Mutating a minibinder against a bacterial nucleotidyltransferase family protein

The starting design was a 94-residue minibinder that laid four strands and a loop against its target, a bacterial nucleotidyltransferase family protein. All structures and binding effects described here were predicted by computation, and none was measured in a laboratory.

Target sequence: MNVFEEFGRLVKELEALKVRYALVGGVAMAFYAEPRFTRDIDLLVDSEDYEKTKGILERDGYFESVSPWKFGAARIELHRFLKVRDKDEMLIDILIARNEEVKRIIEESIEAESEEGKVRIANKKDLIWLKRLRDSKQDQADIEKLEYEEDR

Starting design: GILDRNVKVDIDFGDYEIEITILDGEVEVEINGEEVEDFSQVVHENVLEVAAETDDQTLFIRLIAAGPDISARVMSSNDDYPYEEPPPTVEWLR

A model of the two together, with the target as the first chain:
């Protein structure tokens, strides 16, 4: 499975159903800093649009992974979806925006161009904020790259 | 599906020795020789996914059946993406 083909298909469906979303995570990094390899898609989605988003994913052959997890003092609830064909797999993480603080990230998202069309992405400040909430090793590396570009 | 297999799957991941037994549709998980009493599982066609707590992290183990073969993907709650793909040792029980 190709990440960019899955990304293009997903974004097209989200736009068609007017899902309130913003691209975050590794794919979003490519818009602000040097691209890095990633095998997953991370989307922040308004809680009111989660069931619609889940329906799109399930129709496209994804199923929800084991229990979702929470981070950032439960500000972010993450639902992981998997598509498996033979030994190949694709991961899509849906981060649910429930409170106004997190929903504002979607409202303040920017429109960007990709090879797959127009997409909404979290602005740089908000992308850094989200990464600090999870604070994984990759998030720490990503923050360093984003802050370096900001200081230049 | 994956639960139709009667197998014992052994996986080495870092300092963890993971053993997943599928027998008569039931799943058992051992980590470092100790049975995990509470774990989460999802079964979808040829895929079994397990989330098992250890003392300091959650291990996410995915077994994927492709014909006679079973492959494994493992990730820790403390690790970055993507999953590691340790080769499992598979014993058929029936």
């Amino acid at each position: 499975m190709n990440v960019f083909e899955e990304f293009g298909r997903l974004v097209k469906e989200l736009e068609a159903l007017k899902v309130r979303y913003a691209l975050v995570g590794g794919v979003a990094m490519a818009f602000y800093a040097e691209p890095r390899f990633t095998r997953d898609i991370d989307l922040l989605v308004d809680s009111e649009d989660y069931e619609k988003t889940k329906g799109i994913l399930e129709r496209d052959g994804y199923f929800e992974s084991v229990s979702p997890w929470k981070f950032g003092a439960a500000r972010i609830e993450l639902h992981r979806f998997l598509k498996v064909r033979d030994k190949d797999e694709m991961l899509i993480d849906i981060l649910i925006a429930r409170n106004e603080e997190v929903k504002r990230i979607i409202e303040e998202s920017i429109e960007a161009e990709s090879e797959e069309g127009k997409v909404r992405i979290a602005n740089k400040k908000d992308l850094i904020w989200l990464k600090r909430l999870r604070d994984s090793k990759q998030d720490q590396a990503d923050i360093e790259k984003l802050e370096y570009e900001e200081d230049r | 599906g994956i639960l139709d297999r009667n197998v014992k799957v052994d996986i080495d991941f870092g300092d963890y020795e993971i053993e997943i037994t599928i027998l008569d549709g039931e799943v058992e998980v051992e980590i470092n020789g100790e049975e995990v009493e509470d774990f989460s599982q999802v079964v979808h066609e040829n895929v079994l996914e397990v989330a098992a707590e250890t003392d300091d992290q959650t291990l996410f183990i995915r077994l994927i059946a492709a014909g006679p073969d079973i492959s494994a993907r493992v990730m820790s709650s403390n690790d970055d993406y993507p999953y590691e793909e340790p080769p499992p040792t598979v014993e058929w029980l029936r």

The binder's Val42, His44, Val47, Ala51, Phe60 and Ile64 covered a nonpolar surface formed by target Phe63, Val66, Trp69 and Val84. Binder Glu49 hydrogen-bonded to target Ser65 and the Val66 backbone, while binder Arg62 and Arg73 both formed salt bridges with target Glu89. From the binder's loop, Asp80 hydrogen-bonded to target Ser136, and Glu85 paired with target Arg39.

Trial 1. With R62K/D80A/E85K, the binder was predicted to bind far less tightly than the starting design. No reliable bound arrangement emerged. The mutations shortened a partner of target Glu89, removed the group that bonded to target Ser136 and reversed the charge facing target Arg39. Any of these could have been responsible, and none was kept.

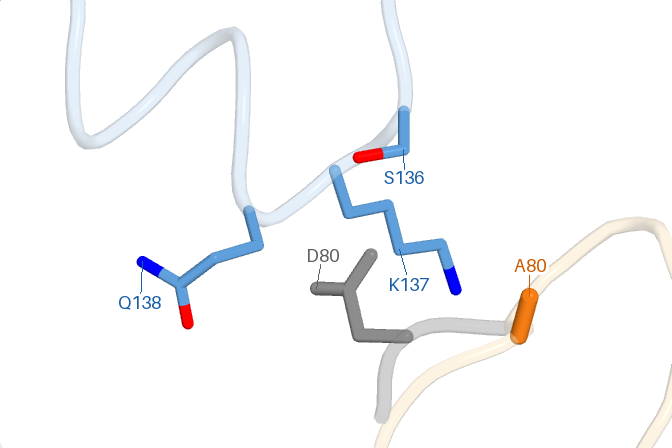
D80A overlaid on the earlier design's pose, with the old side chain gray, the new one orange and target Ser136, Lys137 and Gln138 blue. Each close-up shows one of several predicted models, with close polar atoms joined by dashes; a bond that most other predictions lack is treated as absent in the text.

Trial 2. The S40D/F60Y/Y81G variant's modelled grip was tighter than before. Binder Ser40 had only grazed target Val66 and Ser67, whereas Asp40 hydrogen-bonded to Ser67. Tyr60 stayed against target Trp69 but left Val66, and Gly81 gave up the tyrosine's contact with the target's own Asp40. The new hydrogen bond may have helped, although the mutations were not tested separately. This became the best design so far.

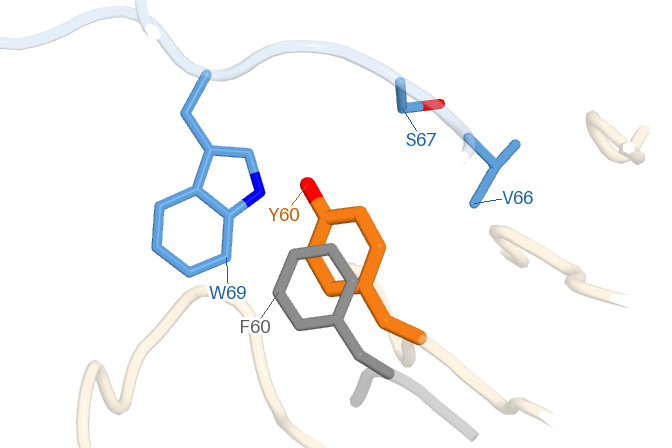
F60Y beside target Val66, Ser67 and Trp69.

Trial 3. The binder with S71D was computed to be comparable to the best design so far. Ser71 had made no lasting contact, and the aspartate formed a salt bridge with target Lys87. Elsewhere, binder Asp80 lost its bond to target Ser136 but also escaped the like charge of Asp139. These changes may have balanced out, and the mutation was set aside.

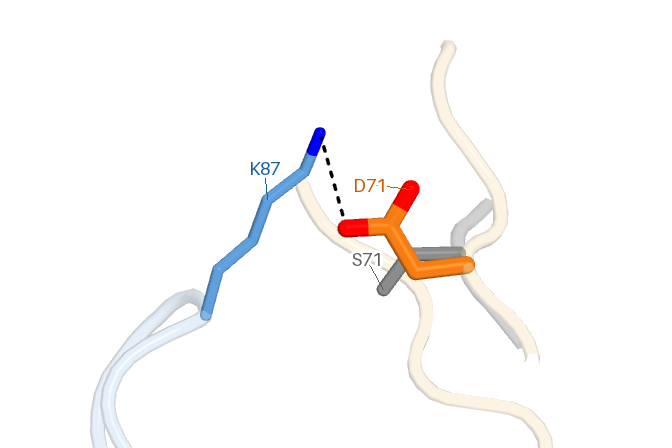
S71D beside target Lys87.

Trial 4. Bearing H44F/D69G/R73L, the binder was predicted to bind much less strongly, and it could not be placed with confidence. His44 had rested on target Phe63, while Asp69 and Arg73 had paired with target Lys87 and Glu89. Removing those charges was a plausible cause, though the phenylalanine could also have contributed. The variant was dropped.

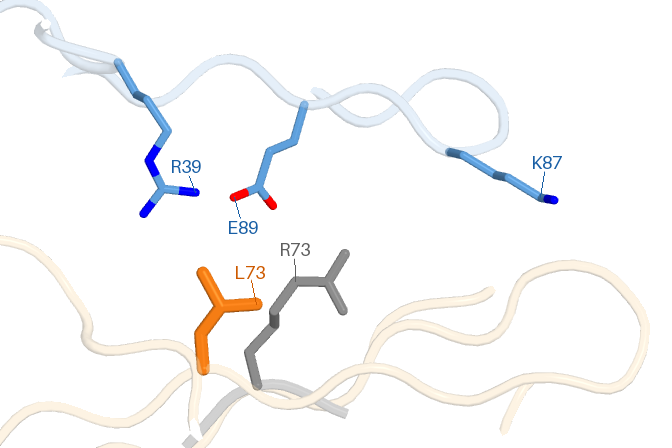
R73L with target Arg39, Lys87 and Glu89.

Trial 5. I64V gave a worse predicted binder. Ile64 had lightly brushed target Val84, Asp86 and Glu89, and the valine, one carbon smaller, settled against Val84. The contacts did not clearly explain the decline. Isoleucine stayed.

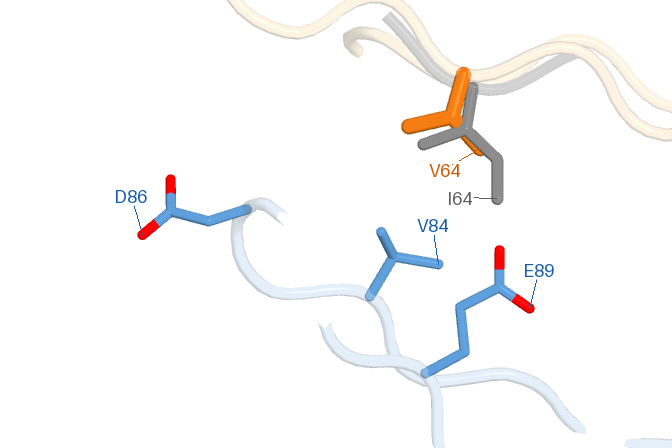
I64V with target Val84, Asp86 and Glu89.

Trial 6. With A51V, the binder was expected to bind less tightly. Both side chains lay against target Val66, so the added bulk found no new partner. The branched valine may have crowded a spot that a methyl group already filled, and alanine was retained.

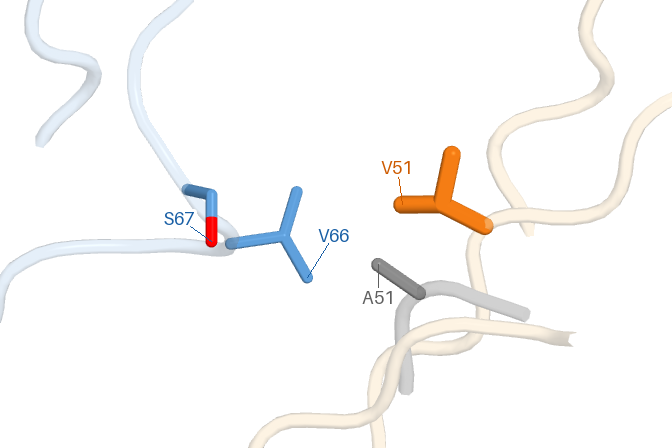
A51V beside target Val66 and Ser67.

Trial 7. The D40Y/D69Y variant's computed grip was far looser than before, with no dependable pose. The binder's aspartates had supplied a hydrogen bond to target Ser67 and a salt bridge to target Lys87. Large, uncharged rings probably suited one or both polar sites poorly. Neither was carried forward.

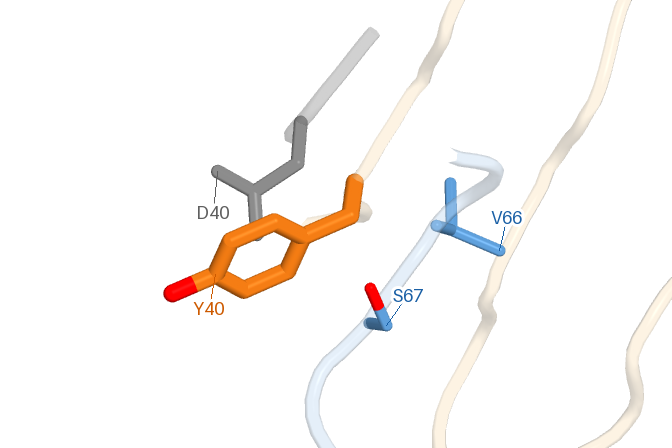
D40Y beside target Val66 and Ser67.

Trial 8. The binder with R73M was a far weaker predicted hit than the best design so far. Arg73 had lain against target Glu89 in a salt bridge, and this mutation alone left the bound position uncertain. Methionine is long and flexible but neutral, which suggested that arginine's charged, hydrogen-bonding tip was what mattered. Arg73 remained.

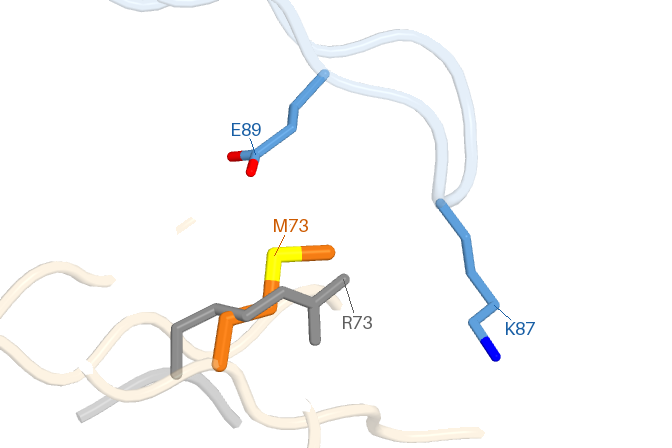
R73M beside target Lys87 and Glu89.

Trial 9. Bearing E49D, the binder bound less strongly in the model. Aspartate preserved the hydrogen bond to target Ser65 but lost the packing against that residue and the bond to the target's Val66 backbone. The charge was unchanged, so glutamate's extra reach seemed important. Glu49 was kept.

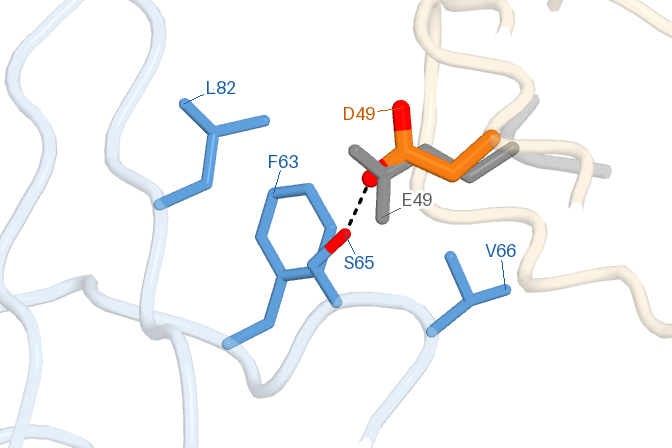
E49D with target Phe63, Ser65, Val66 and Leu82.

Trial 10. D80L gave a better predicted binder. Asp80 had paired with target Arg134 and bonded to Ser136, but it had also sat near the negative Asp139. Leucine instead leaned on target Trp69. Binder Asn46 and Tyr83 gained hydrogen bonds to the target's Asp86 backbone and Arg80, respectively. Covering an aromatic ring and relieving repulsion may have outweighed the lost polar contacts. This became the best design so far.

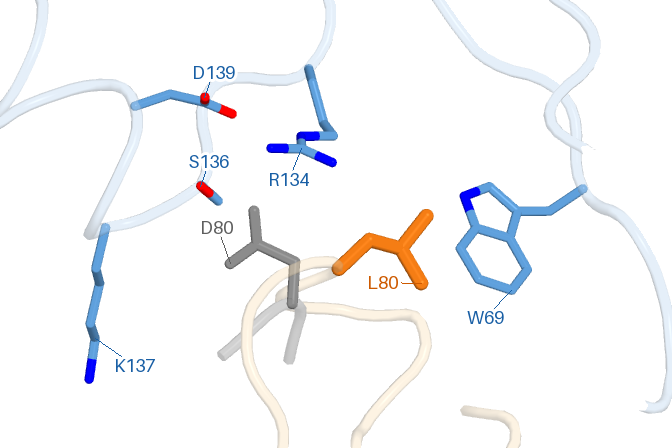
D80L with target Trp69, Arg134, Ser136 and Asp139.

Trial 11. With V42R/H44M/M75Q, the binder was predicted to bind less tightly. Arg42 bonded to the target's Glu64 backbone and still touched Val66, but lost valine's contact with Phe63. Met44 stayed on that ring. Gln75 exchanged packing against target Trp69 for a hydrogen bond to target Arg80. Trading nonpolar contacts for polar ones may have been costly, but no single mutation could be blamed. All were discarded.

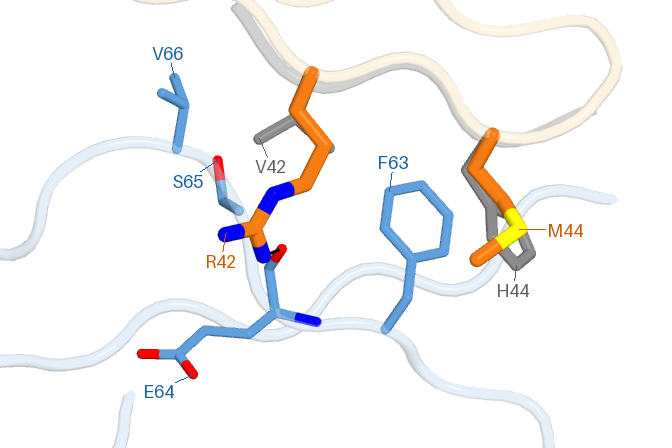
V42R/H44M with target Phe63, Glu64, Ser65 and Val66.

Trial 12. The L80N variant's modelled grip was looser than before. Asparagine left target Trp69 and lay against target Arg134. Because it is neutral and close to leucine in size, the result suggested that nonpolar contact mattered here, beyond simply removing a negative charge. Leu80 stayed.

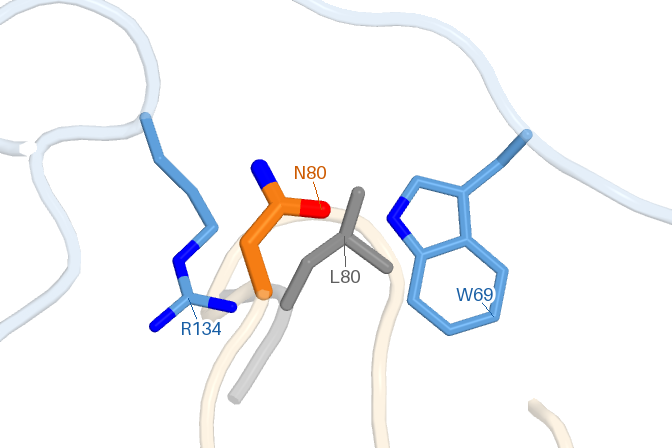
L80N with target Trp69 and Arg134.

Trial 13. The binder with M75S was predicted to be about level with the best design so far. Serine lost methionine's contact with target Trp69 and only skimmed target Arg80, from which binder Tyr83 also disengaged. These contacts seemed dispensable, perhaps partly because binder Leu80 also covered Trp69. The mutation was not adopted.

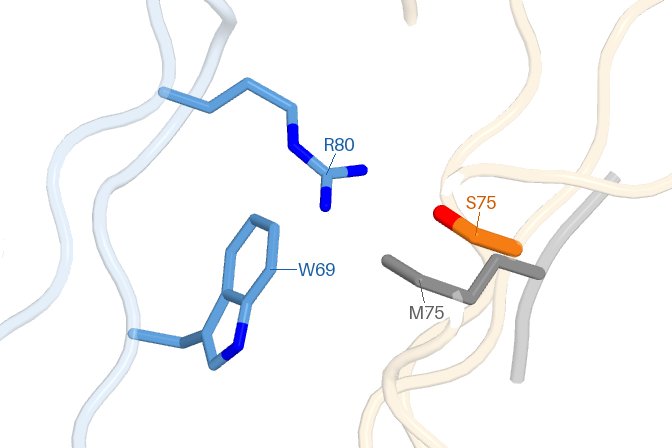
M75S with target Trp69 and Arg80.

Trial 14. Bearing G81H, the binder bound with essentially unchanged computed strength. Glycine had scarcely reached target Arg80, whereas histidine hydrogen-bonded to target Asp40, Arg80 and Arg134. Binder Tyr83 again lost its hold on Arg80. The new bonds may have only repaid the cost of stripping water from polar groups. Gly81 was retained.

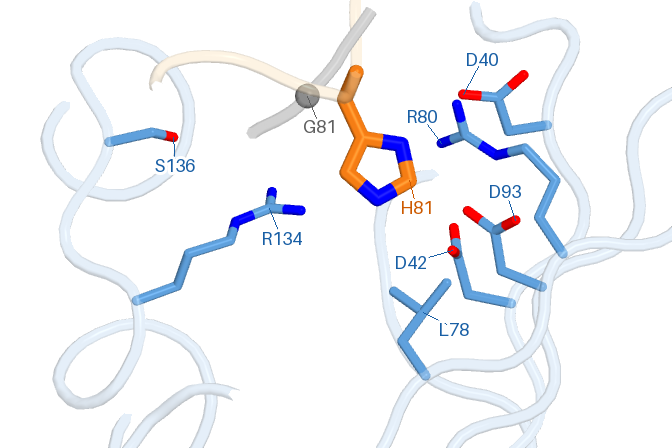
G81H among target residues including Asp40, Arg80 and Arg134.

Trial 15. E49R gave a far worse predicted binder, with no trustworthy bound structure. Glu49 had bonded to target Ser65 and the Val66 backbone while touching Leu82. Arginine is larger and cannot accept hydrogen bonds as a carboxylate does, which probably made it a poor match for this target loop. It was rejected.

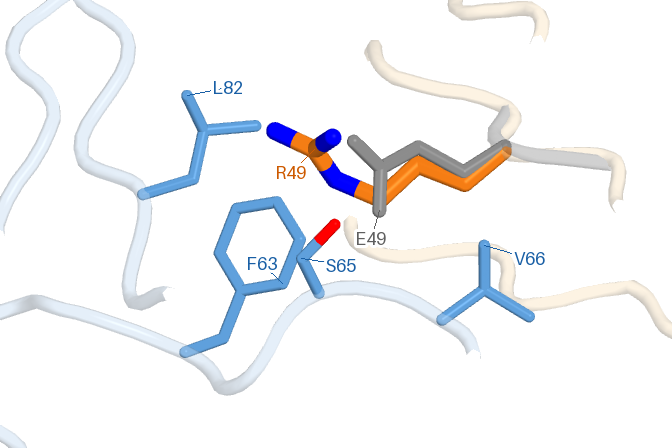
E49R overlaid on the earlier design's pose, with target Phe63, Ser65, Val66 and Leu82.

Trial 16. With N46L/R62L/R73E, the binder was expected to bind far less tightly. Leu46 lost the bond to the target's Asp86 backbone, Leu62 hardly reached target Leu82, and Glu73 only brushed target Arg39 and Arg80. Target Glu89 was left without either binder arginine, a likely cause given the R73M result. The set was dropped.

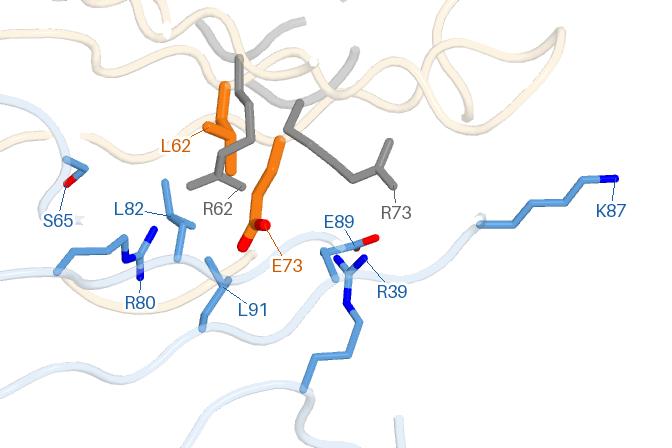
R62L/R73E with target Arg39, Arg80, Leu82 and Glu89.

Trial 17. The D40N/S71D variant's predicted grip was tighter than before. Asn40 preserved the hydrogen bond to target Ser67, and Asp71 made slight contact with target Lys87 where serine had made none. In the binder's loop, the Gly81 backbone replaced Tyr83 as a partner of target Arg80, and Pro82 met target Ser136. S71D alone had made little difference in an earlier design, so the gain could have come from D40N or from the combination. Both were kept.

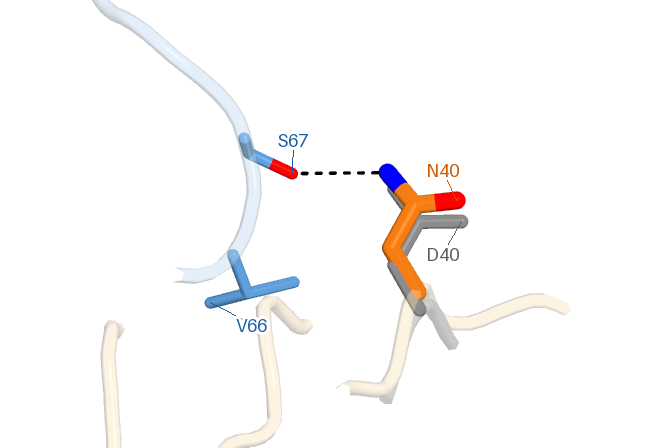
D40N beside target Val66 and Ser67.

The design from trial 17 was the best overall. It differed from the start by S40N/F60Y/S71D/D80L/Y81G and was predicted to bind far better, with a confidently modelled interface.

Final design: GILDRNVKVDIDFGDYEIEITILDGEVEVEINGEEVEDFNQVVHENVLEVAAETDDQTLYIRLIAAGPDIDARVMSSNDLGPYEEPPPTVEWLR

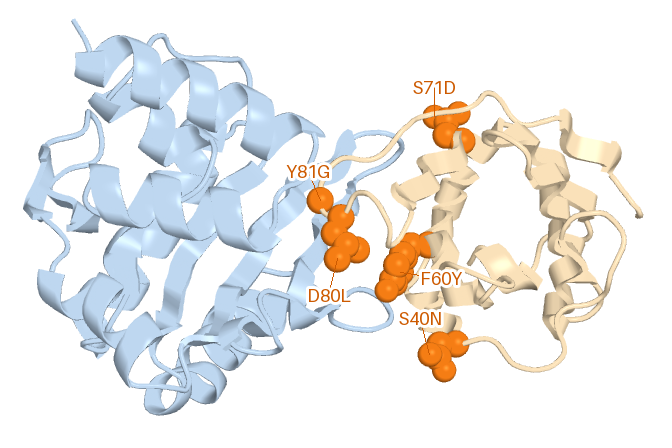
The final complex, with the target pale blue, the binder pale orange and side chains that differ from the start shown as orange spheres.

The predictions favored a binder that presented arginines at 62 and 73 to target Glu89, with the clearest evidence for Arg73, and a glutamate at 49 long enough to reach both target Ser65 and the Val66 backbone. Over the target's Phe63, Val66 and Val84, the best design kept Val42, His44 and Val47, with alanine preferred to valine at 51 and isoleucine to valine at 64. Position 80 did best with a nonpolar leucine against target Trp69. A small hydrogen-bonding residue at 40 for target Ser67 and an aspartate at 69 for target Lys87 also seemed suitable, though both were tested only in combinations. Positions 75 and 81 were more tolerant. The predictions argued against removing the charge at 73, shortening or reversing the acid at 49, and giving up nonpolar contact at 80 for a polar side chain.